Designing a nanobody against a DUF3572 domain-containing protein

The target is a DUF3572 domain-containing protein from Rhodospirillales, and the binder is a nanobody; residues are numbered in sequence along each chain as shown.

Target sequence: MTPESAETVALKALAFIAADSDELERLLARTGLTPETLRSQAGDPALLGGVLDFLLEQDDRLLAFCQDAGLAPEETTRARSRLPGGAGEMVLP

Starting nanobody: QVQLQESGGGLVQPGGSLRLSCAASGDISSFLGMGWYRQSPGKQRELVATIILSGVAFHVYSVKGRFTISRENAKNAWYLQMNSLKPEDTGVYYCHAIDPDLRKSWGQGTQVTVSS

In silico complex, binder last:
């Protein structure tokens, strides 16, 4: 069994969120990121940790992503723990 | 303001393939997200696939392995390759994009009909 990397899970979550402008706006508001930072630093592990925090805050959001991505919810939790700020805090520049 | 236009829809038999294209009137390299939605009769518009700045794609599970989103920044376009089409894939397919100001743009839609 070869689980996806924490960065890959988080990038897929970002792509899922970026399909909906209302959800994307909420992500930016929640994380304090700007569209420019999101565009230029999407590969930054600290940013990706924050994306997963946003997803994990709402059960409906988490379940929708996991169902659509074909992942178990614990894979998302595991991915979060492997990224910076794994206790639920986001480290941003 | 960027305008989006879909092409490539049509009538196809089950198991067939279609390739949808979305052409943008301007530069797409700064868009936060680009993707495809579809709407079946009597249902709400639903996400099919999206692709972000880094090229990472997300496909909903119902189309995973059959549909592939891709983009060509040089042509200000993105695509949806649809293989192994099923009658339940029938609907109007819309391309969409989210620009850096968080404005959502939609195309006018292209009909895809999968029927024998």
């Amino acid at each position: 069994m070869t689980p996806e990397s924490a960065e890959t899970v988080a990038l897929k979550a970002l792509a899922f969120i970026a399909a909906d402008s209302d959800e994307l706006e909420r992500l930016l508001a929640r994380t304090g990121l700007t569209p420019e930072t999101l565009r230029s630093q999407a590969g930054d592990p600290a940013l990706l940790g924050g994306v997963l925090d946003f997803l994990l805050e709402q059960d409906d959001r988490l379940l929708a992503f996991c169902q659509d991505a074909g992942l178990a919810p614990e894979e998302t939790t595991r991915a979060r723990s492997r990224l910076p700020g794994g206790a639920g805090e986001m480290v941003l520049p | 303001q960027v305008q989006l236009q879909e092409s490539g829809g049509g009538l196809v038999q089950p198991g067939g393939s279609l390739r949808l294209s979305c052409a943008a009137s301007g530069d797409i390299s700064s868009f936060l997200g680009m993707g495809w939605y579809r709407q079946s009769p009597g249902k709400q518009r639903e996400l099919v696939a999206t692709i972000i700045l880094s090229g990472v794609a997300f496909h909903v599970y119902s189309v995973k392995g059959r549909f592939t989103i891709s983009r060509e920044n040089a042509k200000n376009a993105w695509y949806l390759q649809m293989n192994s089409l099923k009658p339940e894939d029938t609907g109007v397919y819309y391309c969409h994009a989210i620009d850096p100001d968080l404005r959502k743009s939609w195309g006018q839609g292209t009909q895809v009909t999968v029927s024998s």

Every structure and every effect on binding described here is computed by a model that predicts complexes and judges their interfaces; none of it is measured.

What happens if two binder loop positions are both given isoleucine, L32I in CDR1 and S54I in CDR2? The calculation sees no real difference, so the parent, here the starting design, stays. In the parent, L32 packs against the target's L24, while S54 only grazes the target's L11. In the variant, I32 rests on the target's R39 instead, and I54 finds the target's A42. One apolar contact is exchanged for others, which may be why the balance hardly moves.

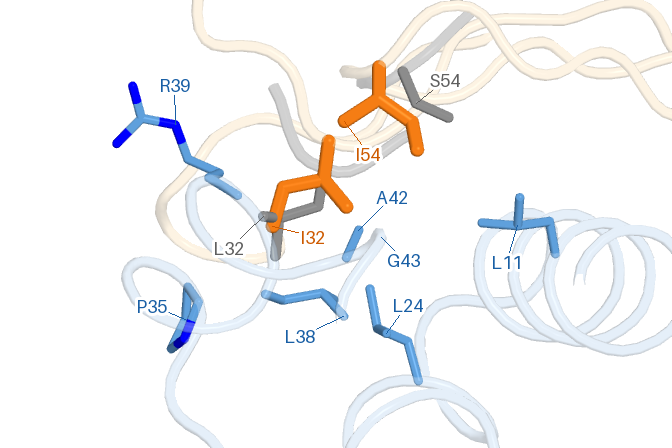
Close-up of L32I and S54I, with the old side chains gray, the new ones orange, and the target's L11, L24, P35, L38, R39, A42 and G43 blue. Dashes in these pictures mark polar contacts in a single prediction; a bond that most other predictions lack is treated as absent in the text.

Suppose position 32 takes a longer, more flexible side chain, L32M, while CDR2 takes L53I. Does the extra reach pay? By the model, the variant is about as likely to bind as the parent, and neither edit is kept. M32 still touches the target's L24 and adds P35 and L38, while I53 lies against the target's R39 just as L53 does. More contacts appear without a predicted gain, and the contacts alone don't say why.

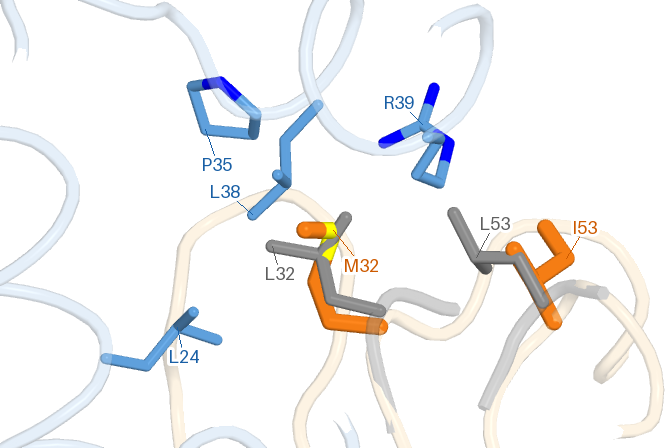
Close-up of L32M and L53I, with the target's L24, P35, L38 and R39.

What if CDR2 receives two positive charges, T50R and S54R? The variant is predicted to bind much more weakly, and the parent is retained. In the parent, T50 fits against the target's A15 and A19, and S54 sits lightly near L11. The model finds no placement it trusts for the variant, so there are no new contacts to read. A likely reason is that long, charged arginines suit neither the small alanines nor the leucine; the pair can't be separated.

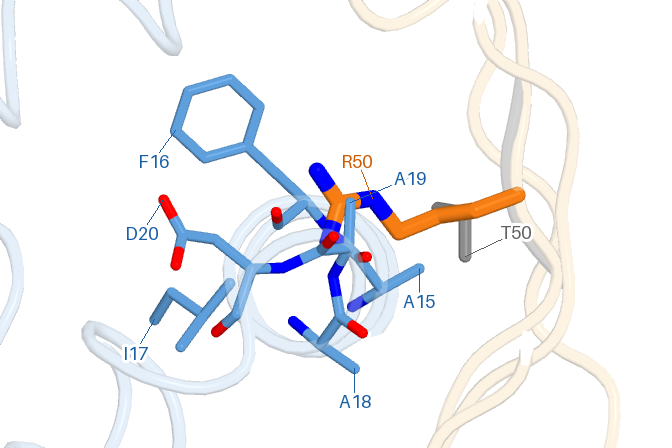
Close-up of T50R, with the variant laid onto the earlier design's pose and the target's A15, F16, I17, A18, A19 and D20 drawn.

Can CDR2 trade two greasy side chains for polar ones, L53Q and F58K? The calculation strongly disfavors it, and both edits are dropped. The parent's L53 packs on the target's R39, and its F58 covers the target's F16, F65, D68 and A69. Again the model settles on no reliable pose. Losing the aromatic ring over an area that includes F16 and F65 is a plausible cause, though L53Q may share the blame.

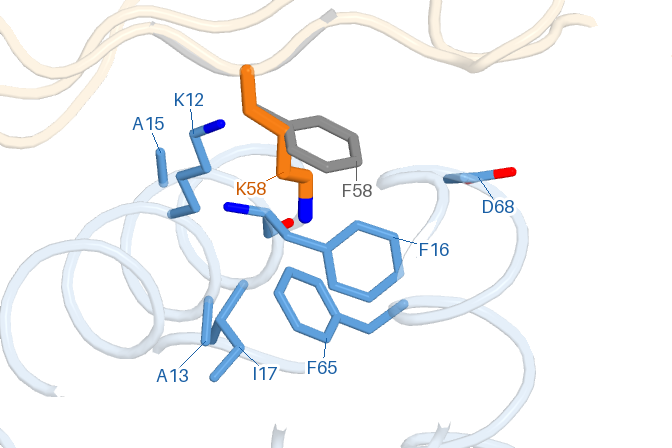
Close-up of F58K, with the variant laid onto the earlier design's pose and the target's K12, A13, A15, F16, I17, F65 and D68 drawn.

Now to CDR3: what do a slightly smaller side chain, I98V, and a new negative charge, P100D, do together? The variant is expected to enhance affinity, so it becomes the parent and both edits carry forward. I98 had packed on the target's D20, S21 and L24, whereas V98 keeps only S21. D100 makes light contact with the target's P35 and R39, where P100 had only brushed P35. The acid's opposite charge near R39 may help, but the two edits arrive together and neither can claim the gain.

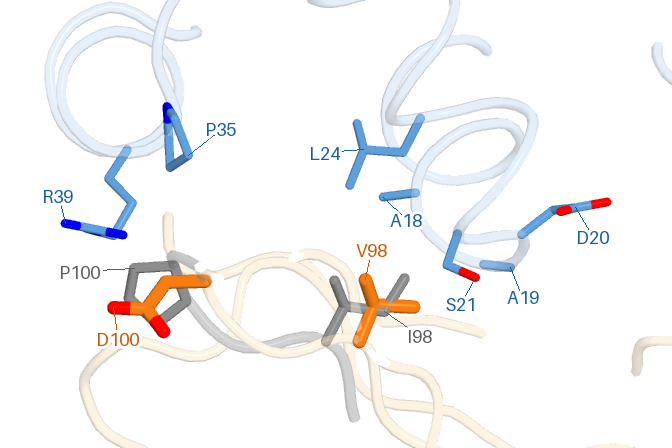
Close-up of I98V and P100D, with the target's A18, A19, D20, S21, L24, P35 and R39.

If an acid is welcome at position 100, will a longer one do, and can L102, also in CDR3, shrink at the same time? That is D100E with L102A, and it brings a large predicted loss; D100 and L102 stay. The parent's L102 nestles among the target's L24, E25 and L28, while D100 merely skims P35 and R39. The variant has no dependable pose. Since D100E keeps the charge, the missing bulk of leucine is the likelier culprit, though this trial doesn't prove it.

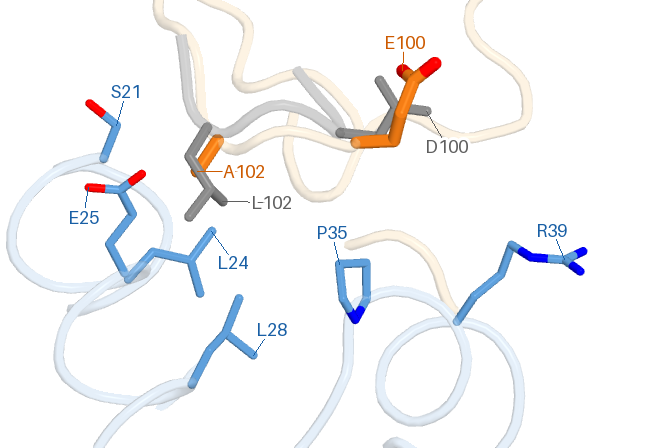
Close-up of L102A and D100E, with the target's S21, L24, E25, L28, P35 and R39.

What about adding bulk in two places, a methyl group in CDR1 with G33A and an aromatic ring in CDR2 with L53F? The variant is predicted to bind far more tightly, and both edits pass into the new parent. G33 had scarcely met the target's A18, and A33 now packs on it. L53 had reached only R39, whereas F53 covers L38, R39 and A42 of the target. Backbone H-bonds from the binder's S29 and F31 to R39 appear as well. Better filling of an apolar surface is a reasonable explanation, with the credit shared.

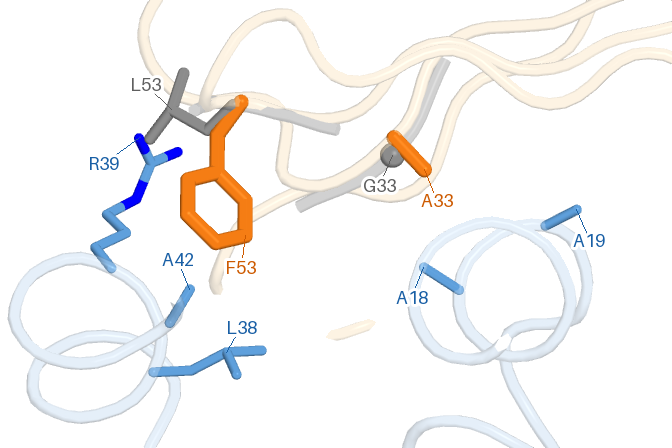
Close-up of L53F and G33A, with the target's A18, A19, L38, R39 and A42.

Could CDR2 now accept polar groups, F53Q and V56R? The model says the variant is much less likely to bind, and the parent is unchanged. F53 had been covering the target's L38, R39 and A42, and V56 had been packing on L11. No trustworthy pose replaces them. Polar or charged groups probably make poor substitutes beside these leucines, but the loss belongs to the pair.

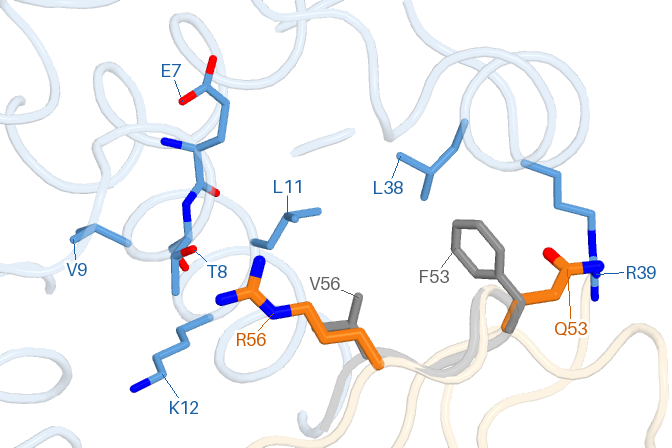
Close-up of V56R and F53Q, with the variant laid onto the earlier design's pose and the target's E7, T8, V9, L11, K12, L38 and R39 drawn.

If a larger ring helps at one CDR2 position, does it help at another? Take I52W, joined by L102T in CDR3. Affinity is expected to fall sharply, and neither edit survives. I52 had packed on the target's L14 and A15, and L102 on L24, E25 and L28. In the variant the whole pose shifts, neither new side chain holds a steady contact, and the backbone H-bonds from S29 and F31 to R39 disappear. Tryptophan may simply be too big for the space I52 fills, while threonine offers less apolar surface than leucine.

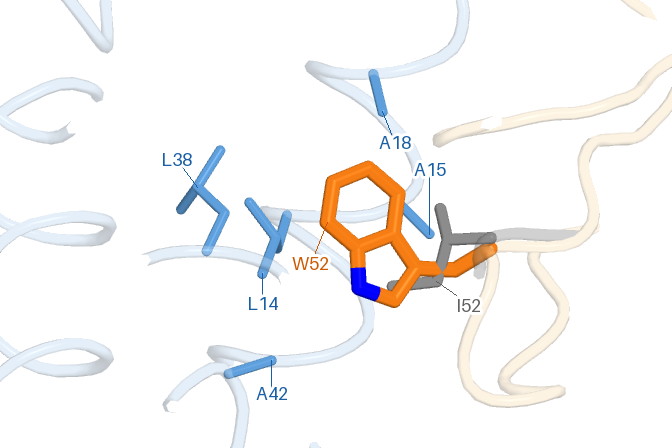
Close-up of I52W, with the target's L14, A15, A18, L38 and A42.

How would a lysine at position 53 and a branched aliphatic at 58, F53K and F58I, fare in CDR2? This is another large predicted loss, so both phenylalanines remain. F53 had its contacts with the target's L38, R39 and A42; F58 had K12, F16, D68 and A69. The model offers no firm pose in their place. A lysine set near the target's R39 brings like charges together, which may hurt, but F58I is not cleared by this trial.

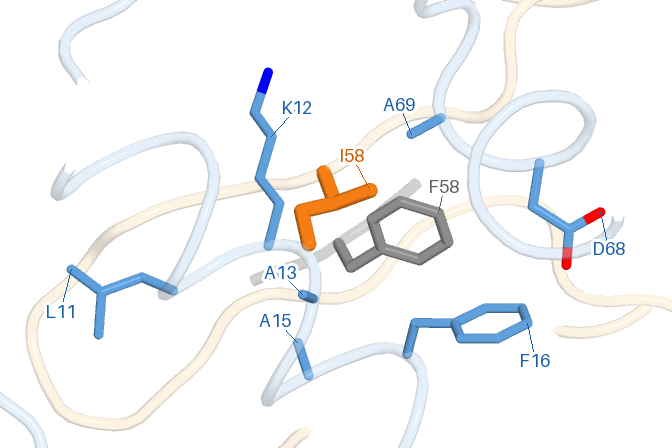
Close-up of F58I, with the target's L11, K12, A13, A15, F16, D68 and A69.

Then what of F58I without the lysine, this time beside S30D in CDR1? The variant is disfavored by the calculation, plainly rather than drastically, and the parent stands. Position 30 keeps its backbone H-bond to the target's R39. I58 still packs, now on A15, F16, F65 and A69, but it gives up K12 and D68, and T50 loses its touch on A15. Isoleucine has no aromatic ring to lay on this surface, which may account for some of the loss; S30D may account for the rest.

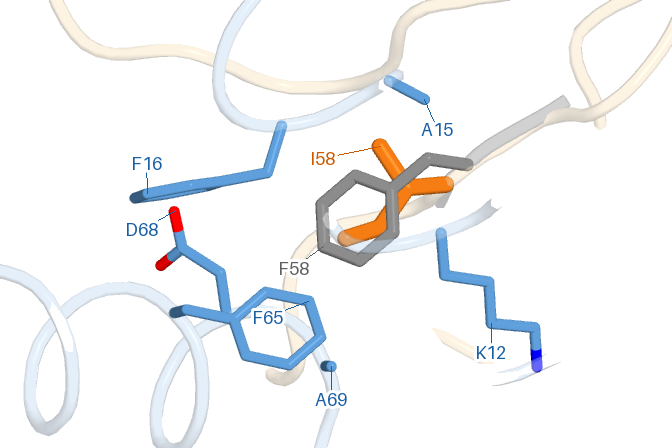
Close-up of F58I, with the target's K12, A15, F16, F65, D68 and A69.

Can position 33 in CDR1 go from small to very large, A33R, alongside F53Q in CDR2? The variant is predicted to bind much more weakly, and the parent holds. A33 had packed on the target's A18, and F53 on L38, R39 and A42. No confident arrangement emerges for the pair. A long, charged arginine is probably ill suited to a place where a methyl group meets an alanine, though F53Q again clouds the verdict.

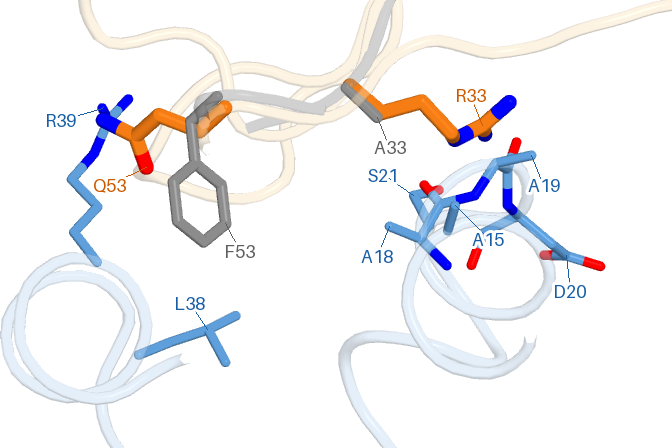
Close-up of A33R and F53Q, with the variant laid onto the earlier design's pose and the target's A15, A18, A19, D20, S21, L38 and R39 drawn.

Would a bigger aromatic serve at position 58, F58W, with V98S in CDR3? The predicted loss is large, and neither edit is adopted. Yet the contacts look healthy: W58 packs on the target's A15, F16, F65 and D68, and the binder's K104 even gains a salt bridge with D22. S98, however, only grazes S21 and L24, where V98 had packed on S21. That lost apolar contact may matter, but the contacts don't explain a drop of this size.

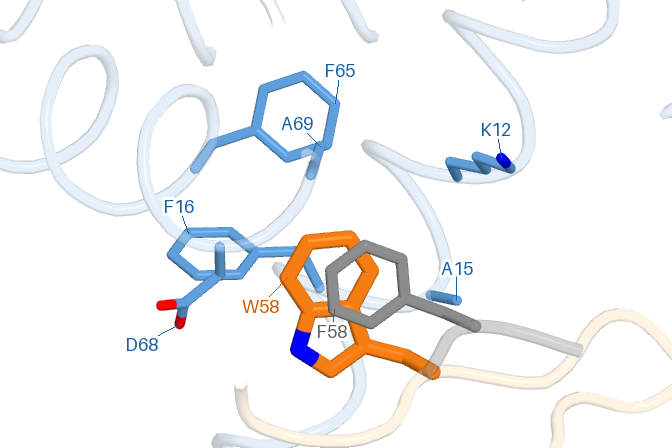
Close-up of F58W, with the target's K12, A15, F16, F65, D68 and A69.

What follows if a CDR3 lysine becomes an acid, K104E, while CDR1 takes F31L? The variant is favored by the calculation, and both edits join the parent. K104 had only skirted the target's S21 and D22. E104 forms H-bonds to both the side chain and the backbone of S21 and packs on it, although it also sits near the like charge of D20. L31 keeps the backbone H-bond to R39 that F31 had. The new H-bonds may outweigh the repulsion, but F31L could contribute too.

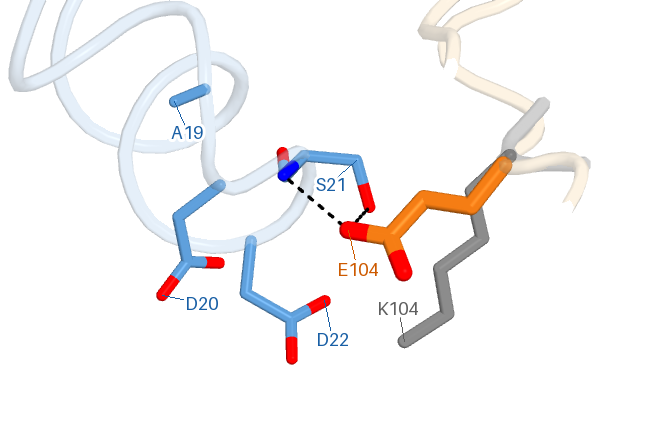
Close-up of K104E, with the target's A19, D20, S21 and D22.

Does CDR2 tolerate trimming, with V56S and F58L? The model calls it a tie, and the parent is kept. S56 barely meets the target's L11, on which V56 had packed, while L58 still covers K12, F16 and A69 and loses only D68. Leucine perhaps keeps enough apolar bulk to stand in for the ring here.

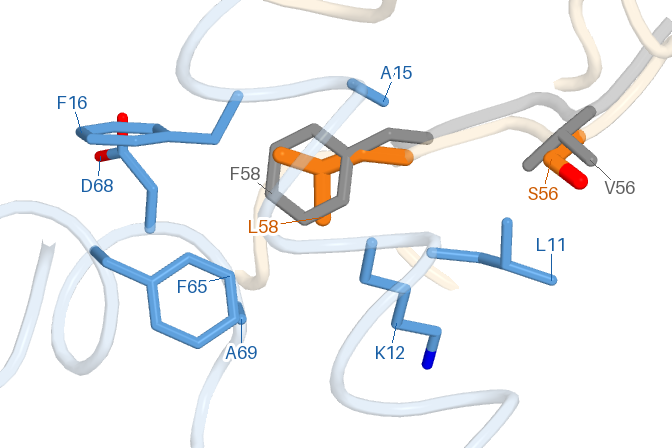
Close-up of F58L and V56S, with the target's L11, K12, A15, F16, F65, D68 and A69.

Positions 53 and 98 have both changed since the start. What if they go back, F53L in CDR2 and V98I in CDR3? Predicted affinity drops steeply, and the parent keeps F53 and V98. L53 holds on to the target's R39 but gives up L38 and A42. I98 packs on D20 as well as S21, so it gains a contact. Meanwhile the backbone H-bonds from S29 and L31 to R39 vanish. The smaller side chain at 53 may loosen this region, though the trial tests both reversals at once.

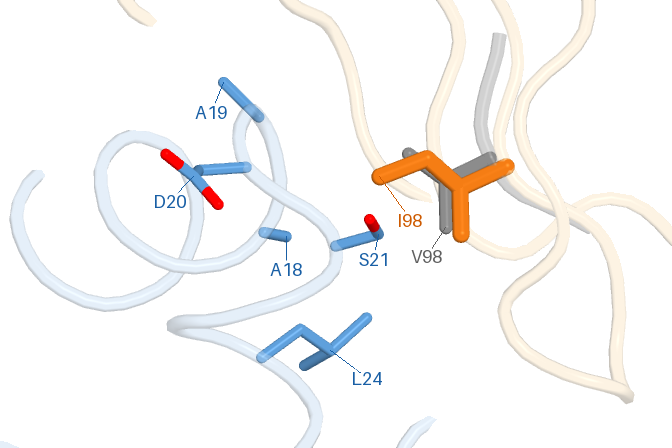
Close-up of V98I, with the target's A18, A19, D20, S21 and L24.

Finally, can CDR2 gain polar contacts while keeping its shape, through T50S and F53Y? The variant is expected to reduce affinity, by a plain margin, and the parent remains. Y53 keeps the target's L38, R39 and A42 and adds an H-bond to the backbone of L38. S50 makes an H-bond to the backbone of A15, but the packing of T50 on A15 and A19 is gone. Serine lacks threonine's methyl group, which may cost more than the new H-bonds return.

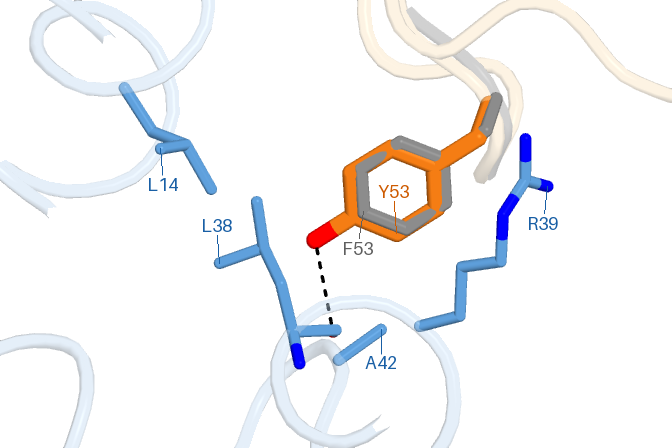
Close-up of F53Y, with the target's L14, L38, R39 and A42.

The best design overall is therefore the parent that took in F31L and K104E, on top of I98V, P100D, G33A and L53F. It is predicted to bind far more tightly than the starting nanobody.

Final nanobody: QVQLQESGGGLVQPGGSLRLSCAASGDISSLLAMGWYRQSPGKQRELVATIIFSGVAFHVYSVKGRFTISRENAKNAWYLQMNSLKPEDTGVYYCHAVDDDLRESWGQGTQVTVSS

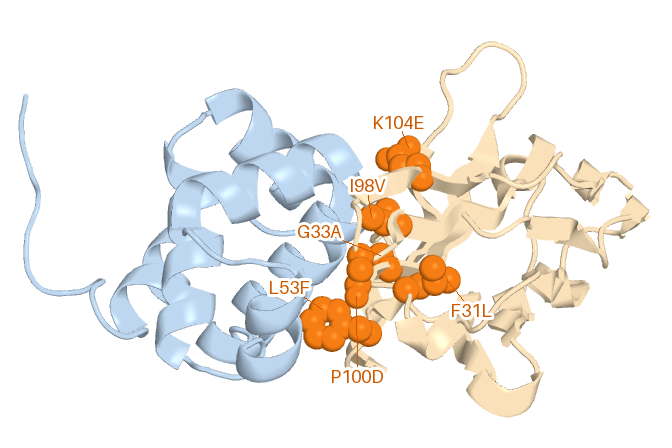
The whole final complex, with the target pale blue, the binder pale orange, and the side chains that differ from the start shown as orange spheres.

What, then, does this target want from a binder? Mostly, the predictions favor apolar side chains matched in size to the surface they meet. At position 53 they favor phenylalanine, over the target's L38, R39 and A42; glutamine, lysine, leucine and tyrosine there all came in losing pairs. At 58 they favor phenylalanine, with leucine apparently tolerated, while isoleucine, lysine and tryptophan all came with losses. Leucine at 102 seems worth keeping among L24, E25 and L28, since both smaller replacements accompanied large losses.

Where the target presents small residues, modest side chains look best: alanine at 33, threonine at 50 and isoleucine at 52. Arginine at 33 or 50, and tryptophan at 52, belonged to strongly disfavored variants. Valine at 98 is the favored choice so far, and position 32 accepts leucine, isoleucine or methionine with little predicted change. Position 56 seems to bear valine or serine, but arginine there came with a large loss.

Charge and H-bonds look useful at the edges. Aspartate at 100, which forms a salt bridge with the target's R39 in the final model, and glutamate at 104, bonded to S21, both arrived with predicted gains. The backbone H-bonds from CDR1 to R39 also look worth preserving. What the predictions warn against is placing long, charged groups on the apolar center, or counting contacts as if each one must help. Because the edits came in pairs, each of these lessons is a lead to test one edit at a time.